# Mutating a nanobody against a bacterial ArsR-type protein

A tryptophan sits on a strand of the target, just past a tight glycine-lysine turn. The target is a bacterial HTH arsR-type domain-containing protein, and the binder is a 116-residue nanobody (VHH).

Target sequence: MTDKPLSADELVEALKALANPVRMQIVEWLRDQEGEFAEYEPIADRTEVGVCISHLKAKSGLAQSTVSSYMSTLERAGLVHSTRVGKWTHFKLDEERMKAVADAVSGR

Starting nanobody: QVQLVESGGGLVQPGGRLRLSCAASGFTFSLYVMQWYRQSPGTERELVAAIGLRGRETDYGDSVKGRFTISRDNAKTTVYLEMNSLKPEDTATYYCSAAAVREEYWGRGTQVTVSS

In silico complex, binder last:
Amino acid sequence: MTDKPLSADELVEALKALANPVRMQIVEWLRDQEGEFAEYEPIADRTEVGVCISHLKAKSGLAQSTVSSYMSTLERAGLVHSTRVGKWTHFKLDEERMKAVADAVSGR
Amino acid sequence: QVQLVESGGGLVQPGGRLRLSCAASGFTFSLYVMQWYRQSPGTERELVAAIGLRGRETDYGDSVKGRFTISRDNAKTTVYLEMNSLKPEDTATYYCSAAAVREEYWGRGTQVTVSS
């Protein structure tokens, strides 16, 4: 089964979103959220909503506004999806989108 | 039917303390984030405190940090707000809220008045 290819514009936006060492690190953490966030107690069910922005802030050491800006950049590129539960916003990696980006870069 | 019933409000002098309770029923309490909001006449409702499902993760509004403590007892399906060092600025109606991905429930509120 062949995945639908990204448009040139979609690929460029994803690559721009990933062209930052810290945003790339966040994506890598979200690929293994069980392992990488084991020391943080979930605020809500991570299998449904992903990782709370407060835990991303704590693990990264970044200011709140910086984490928010980075997650917005990743979300606009379709690489993460946000869900709000009460005051807390959660982010989950879009694994299918990441695979599509990798395939596009490799020429698949 | 969902119910959130706040209690423990009242009149107190500056520097005093109160403990608010919110008894919940009609939903699976342990699956909801619990929150306290407050509102004064002519203002927007503002977050006072929030607490995660198991009671370990908390957050507070800047104006109440260090003075207020949120807690929950999932066995009693109740969330609490311990309010210390109360100021006239804390005068408001306090609302209990329960939140999940697609649902948010609100109580009717309890009045807290801080006045000499």

Residues are numbered sequentially along each chain, not by an antibody scheme. The tryptophan is the target's W88, preceded by T83 to V85 in a strand and G86 and K87 in the turn. The site also includes the loop from E41 to D45 and the helical residues E48, V49 and H55.

All structures and outcomes here are computed predictions, not measurements. Each design adds mutations to the best one so far, called the reference, and is compared with it. Mutated positions always belong to the nanobody.

## A50->V

With A50->V in CDR2, the design ranks far worse than the starting nanobody. Alanine's methyl group rests against the target's K87 and W88, whereas the valine design cannot be placed on the target with confidence. A branched side chain may need more room than this spot offers. A50 stays.

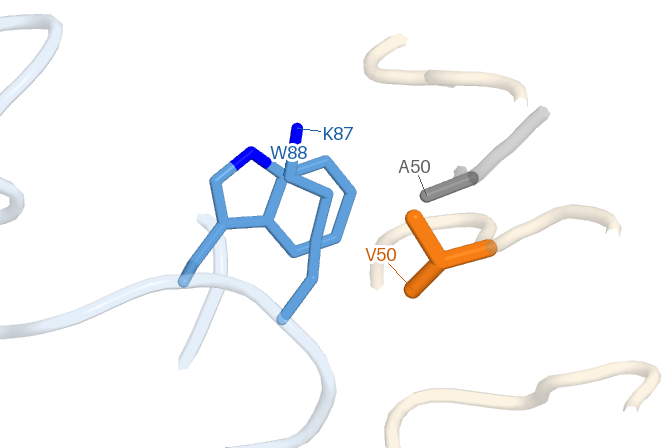
A50->V beside the target's K87 and W88, with the old side chain in gray, the new one in orange and target residues in blue. Here and below, any dashes link polar atoms that lie close in one sampled model; the description keeps to bonds found in a majority of the models.

## V101->P

V101->P, in CDR3, ranks better. Valine lies against the target's E48 and T83, while proline keeps T83 and meets V49 and V85 in place of E48. Its compact, nonpolar ring plausibly suits those two valines, and it may also stiffen the loop. This design becomes the reference.

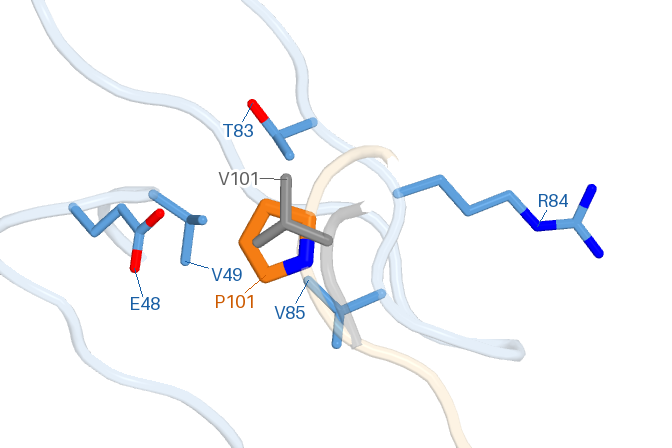
V101->P with the target's E48, V49, T83, R84 and V85.

## R102->H

R102->H, next along CDR3, leaves the ranking about where it was. Neither arginine nor histidine makes a lasting contact with the target here, which probably explains why the exchange matters so little. The reference keeps R102.

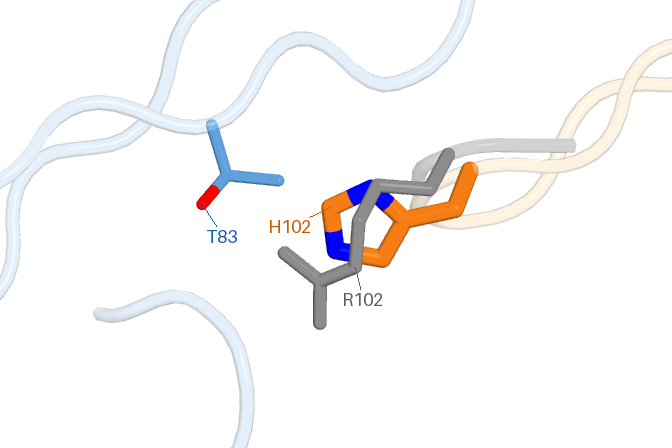
R102->H with the target's T83.

## V33->M and E57->N

Combining V33->M in CDR1 with E57->N in CDR2 gives a design that ranks worse. Methionine keeps valine's contacts with the target's V85 and W88 and extends to G86. Asparagine stays against the target's I43, as glutamate does, and adds hydrogen bonds to H55 and the backbone of E41. Elsewhere, the nanobody's L53 gains contact with I43, and its A99 with V85.

These added contacts do not explain the decline, and neither mutation can be singled out. Both are dropped.

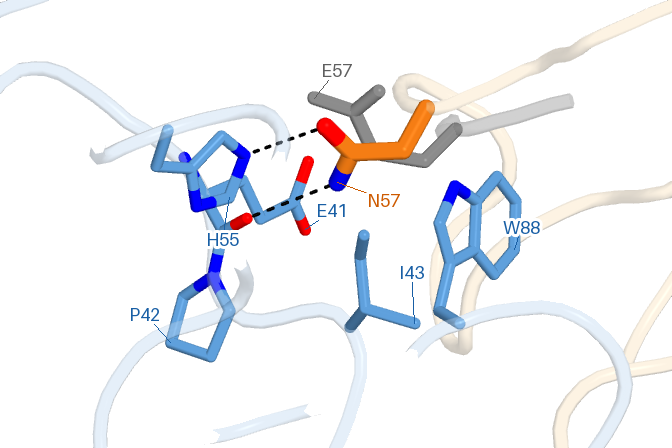
E57->N with the target's E41, P42, I43, H55 and W88.

## A50->V with P101 in place

Made on the current reference, A50->V again ranks far worse. This time there is a modelled complex to inspect: valine touches the target's W88 but loses alanine's contact with K87. The extra methyl groups seem to disturb the fit against that pair rather than enlarge it. Alanine is retained.

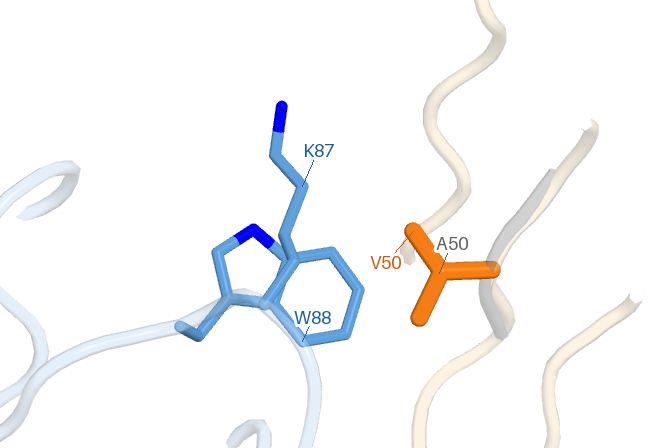
A50->V with the target's K87 and W88.

## Q35->E and R102->N

Q35->E in CDR1, together with R102->N in CDR3, ranks about level with the reference. Glutamate is nearly the same shape as glutamine, and it likewise lies on the target's G86 and hydrogen-bonds to the backbone of K87. Both side chains have an oxygen that can accept such a bond.

Asparagine at 102 has no steady partner, just like the arginine. The nanobody's E57 gains a hydrogen bond to the target's H55, without evident benefit. Neither mutation is carried forward.

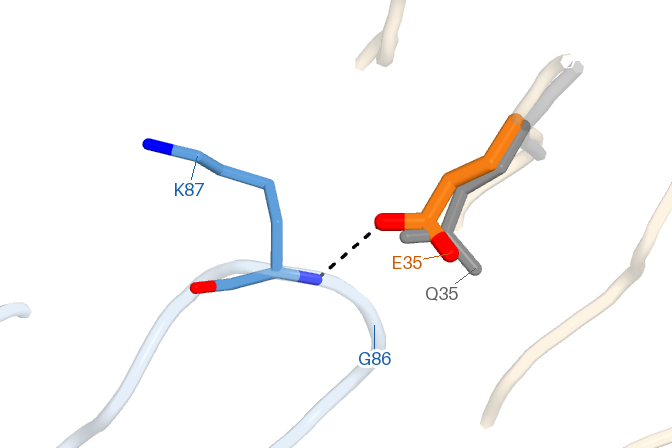
Q35->E with the target's G86 and K87.

## R54->G

The design carrying R54->G in CDR2 ranks better. Arginine lies against the target's E41 and forms a salt bridge with it, while glycine only grazes E41 and P42. However, the nanobody's R56 now makes a backbone hydrogen bond to E41, its E57 bonds to H55, and its A99 contacts V85.

An exposed salt bridge often contributes little, because water competes for both charges. Glycine's flexibility may let CDR2 settle more comfortably against the target's loop. This is the new reference.

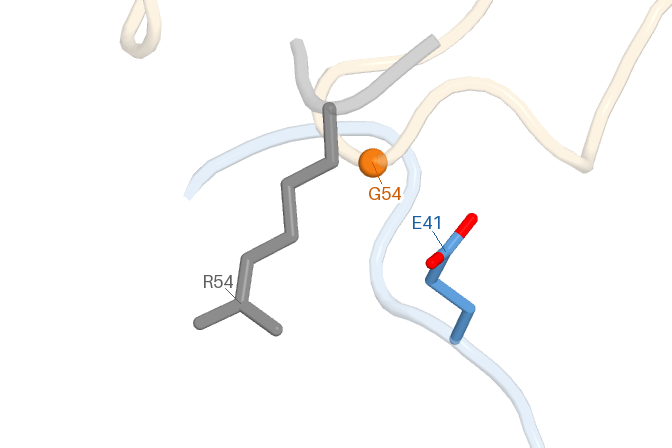
R54->G with the target's E41.

## D59->P

D59->P, also in CDR2, ranks worse. Aspartate both touches the target's K87 and pairs with its positive charge. Proline still touches K87 and reaches W88, but cannot form the salt bridge, and the nanobody's A99 loses V85. This charge pair appears more useful than the one at position 54, although proline may also strain the backbone. D59 remains.

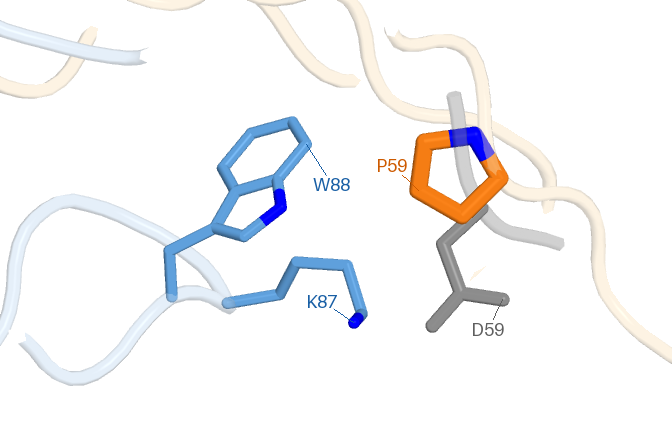
D59->P with the target's K87 and W88.

## P101->I

Making P101->I in CDR3 yields a worse-ranking design. In the current reference, proline sits against the target's E48, V49 and V85. Isoleucine keeps the first two but exchanges V85 for T83. The nanobody also loses the contact between A99 and V85, and a salt bridge that its R102 makes with E48 in this reference. The spread of these losses suggests that CDR3 shifts, and proline is kept.

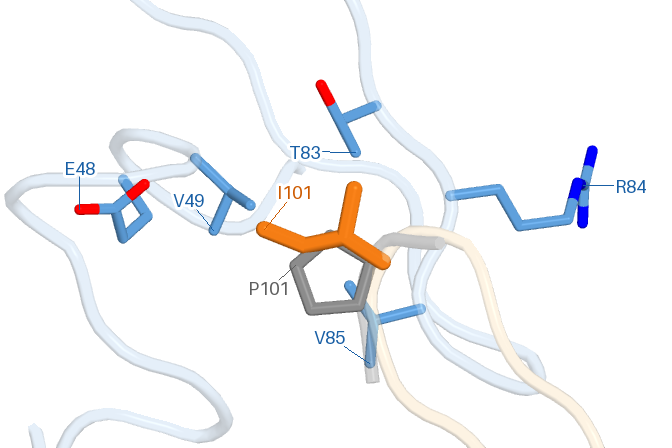
P101->I with the target's E48, V49, T83, R84 and V85.

## A50->Y

A50->Y ranks far worse than the reference. Where alanine fits against the target's K87 and W88, tyrosine gives no reliable model of the complex. An aromatic ring can pair well with lysine or tryptophan, but it needs space, which is probably lacking here. The mutation is discarded.

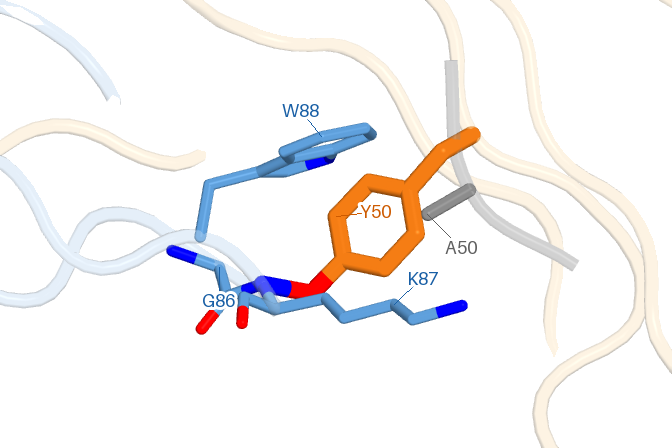
A50->Y with the target's G86, K87 and W88.

## A50->L

With A50->L, the design also ranks far worse. Alanine's contacts with the target's K87 and W88 again give way to an uncertain placement of the nanobody. Leucine is not aromatic and branches farther from the backbone than valine, so bulk is the likeliest common problem. The reference is unchanged.

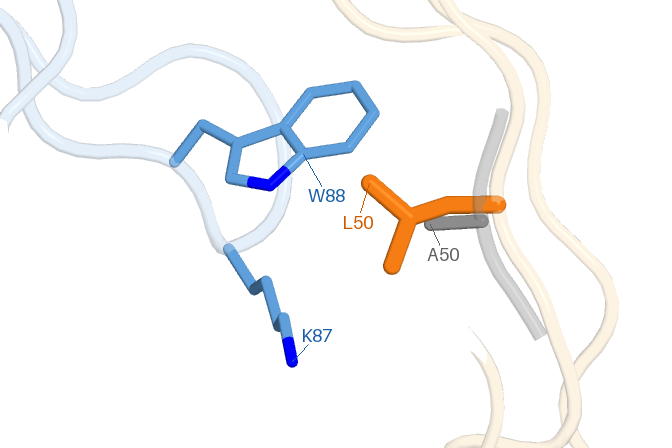
A50->L with the target's K87 and W88.

## P101->L

P101->L produces a design that ranks far worse. Leucine touches the target's V49 and T83, giving up proline's contacts with E48 and V85. Valine, isoleucine and leucine are all hydrophobic, yet all miss V85 and rank below proline. The ring's shape or its restraint on the backbone therefore seems to matter more than nonpolar surface. P101 stays.

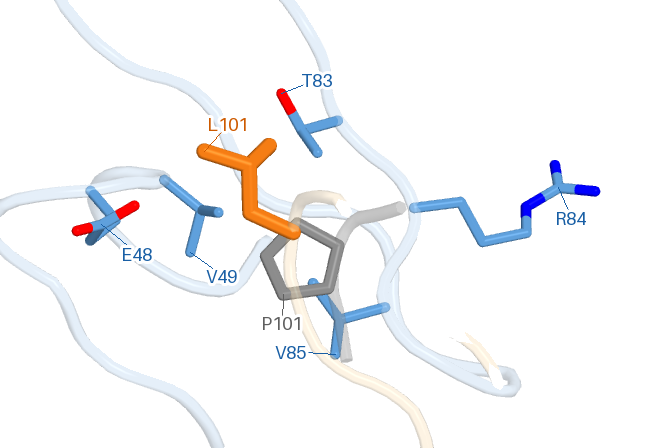
P101->L with the target's E48, V49, T83, R84 and V85.

## D59->Q

Far worse is also how D59->Q ranks. Glutamine loses both the salt bridge and the contact with the target's K87, touching only W88, and the nanobody's A99 again leaves V85. Both replacements at 59 remove the negative charge, but proline at least stays against the lysine, which may account for its smaller decline. Aspartate is kept.

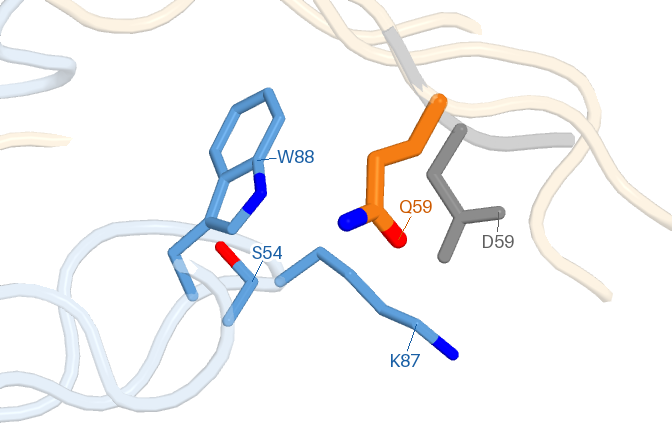
D59->Q with the target's S54, K87 and W88.

## G52->V

G52->V in CDR2 ranks far worse. Glycine only brushes the target's I43 and W88, and valine makes fuller contact with both. Around it, though, the nanobody's L53 loses its backbone-to-backbone hydrogen bond with I43, its E57 loses I43, and its V33 loses V85. The added side chain probably acts as a wedge, so an apparent gap is not necessarily room to fill. Glycine remains.

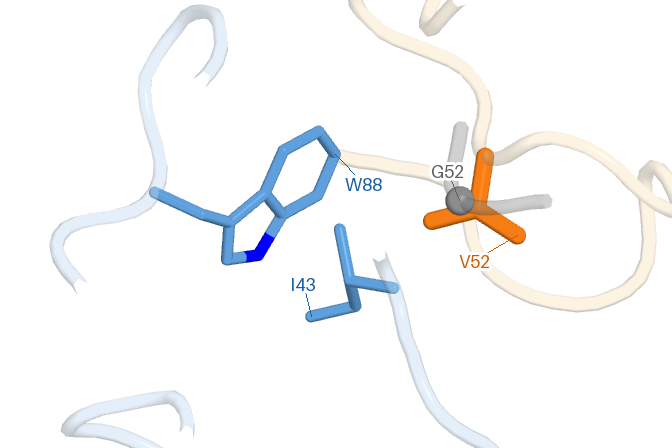
G52->V with the target's I43 and W88.

## A50->P

The A50->P design ranks worse, though by less than the other substitutions here. Proline preserves alanine's contacts with the target's K87 and W88, so the contacts alone do not explain the drop. Its compact ring may fit more easily than the other replacements while still crowding the site or distorting the backbone. A50 is retained.

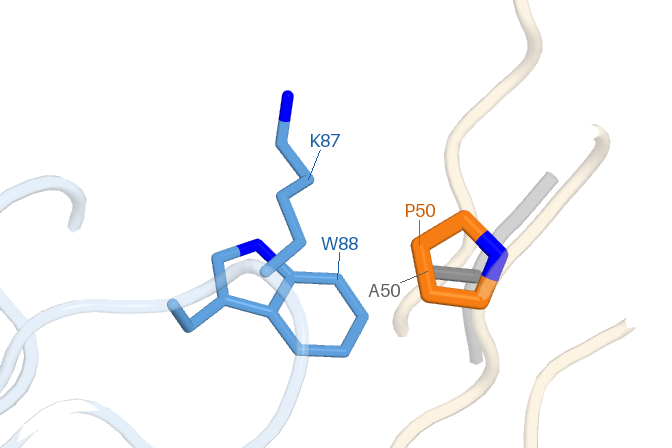
A50->P with the target's K87 and W88.

## A99->W and R102->H

Together, A99->W and R102->H in CDR3 rank better. Alanine touches only the target's V85, while tryptophan covers V85 and G86. Since glycine has no side chain, it leaves backbone exposed for a flat ring to rest on. Histidine gives up arginine's salt bridge with the target's E48 and makes only glancing contact.

The tryptophan is a plausible source of the gain, but it is never tested alone, and the earlier R102->H design comes from a reference without that salt bridge. Credit belongs to the pair, and both mutations are kept.

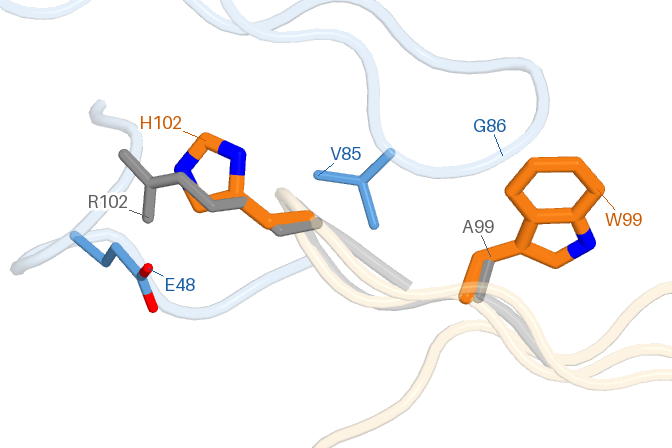
A99->W and R102->H with the target's E48, V85 and G86.

## The resulting nanobody

The best design overall carries R54->G, A99->W, V101->P and R102->H. It ranks far better than the starting nanobody, and its predicted interface is moderately confident.

Final sequence: QVQLVESGGGLVQPGGRLRLSCAASGFTFSLYVMQWYRQSPGTERELVAAIGLGGRETDYGDSVKGRFTISRDNAKTTVYLEMNSLKPEDTATYYCSAWAPHEEYWGRGTQVTVSS

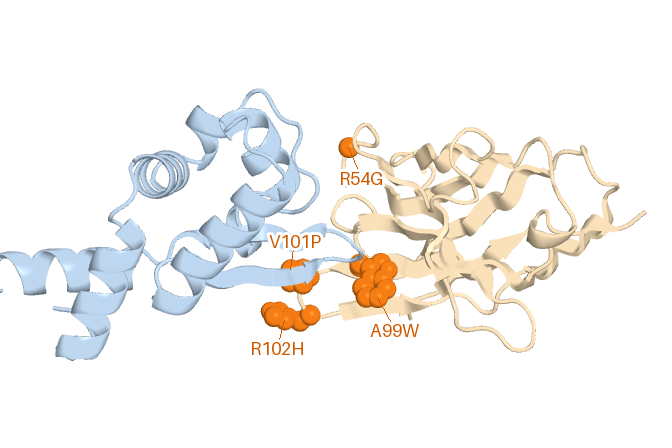
The whole final complex, with the target in pale blue, the nanobody in pale orange and side chains that differ from the start as orange spheres.

## What this target wants from a binder

The predictions favor a close fit around the target's V85 to W88. The nanobody needs a small residue at 50, where alanine beats every alternative tried, and a negative charge at 59 for K87. Its Q35 hydrogen-bonds to the K87 backbone, a role glutamate can also fill. Its nonpolar V33 touches I43, V85 and W88, and framework residue L47 lies against K87.

Along the target's E41 to A44 loop, the favored arrangement has glycines at nanobody positions 52 and 54. L53 and R56 make backbone hydrogen bonds to that loop, while E57 touches I43 and bonds to H55. In CDR3, the predictions favor proline at 101, against the target's E48, V49 and V85, and tryptophan at 99 in combination with histidine at 102.

They argue against added bulk at 50 or 52, open-chain hydrophobic residues at 101, and removing the charge at 59. Salt bridges need judging individually: the one from D59 appears worth keeping, while designs rank better despite losing those from R54 and R102.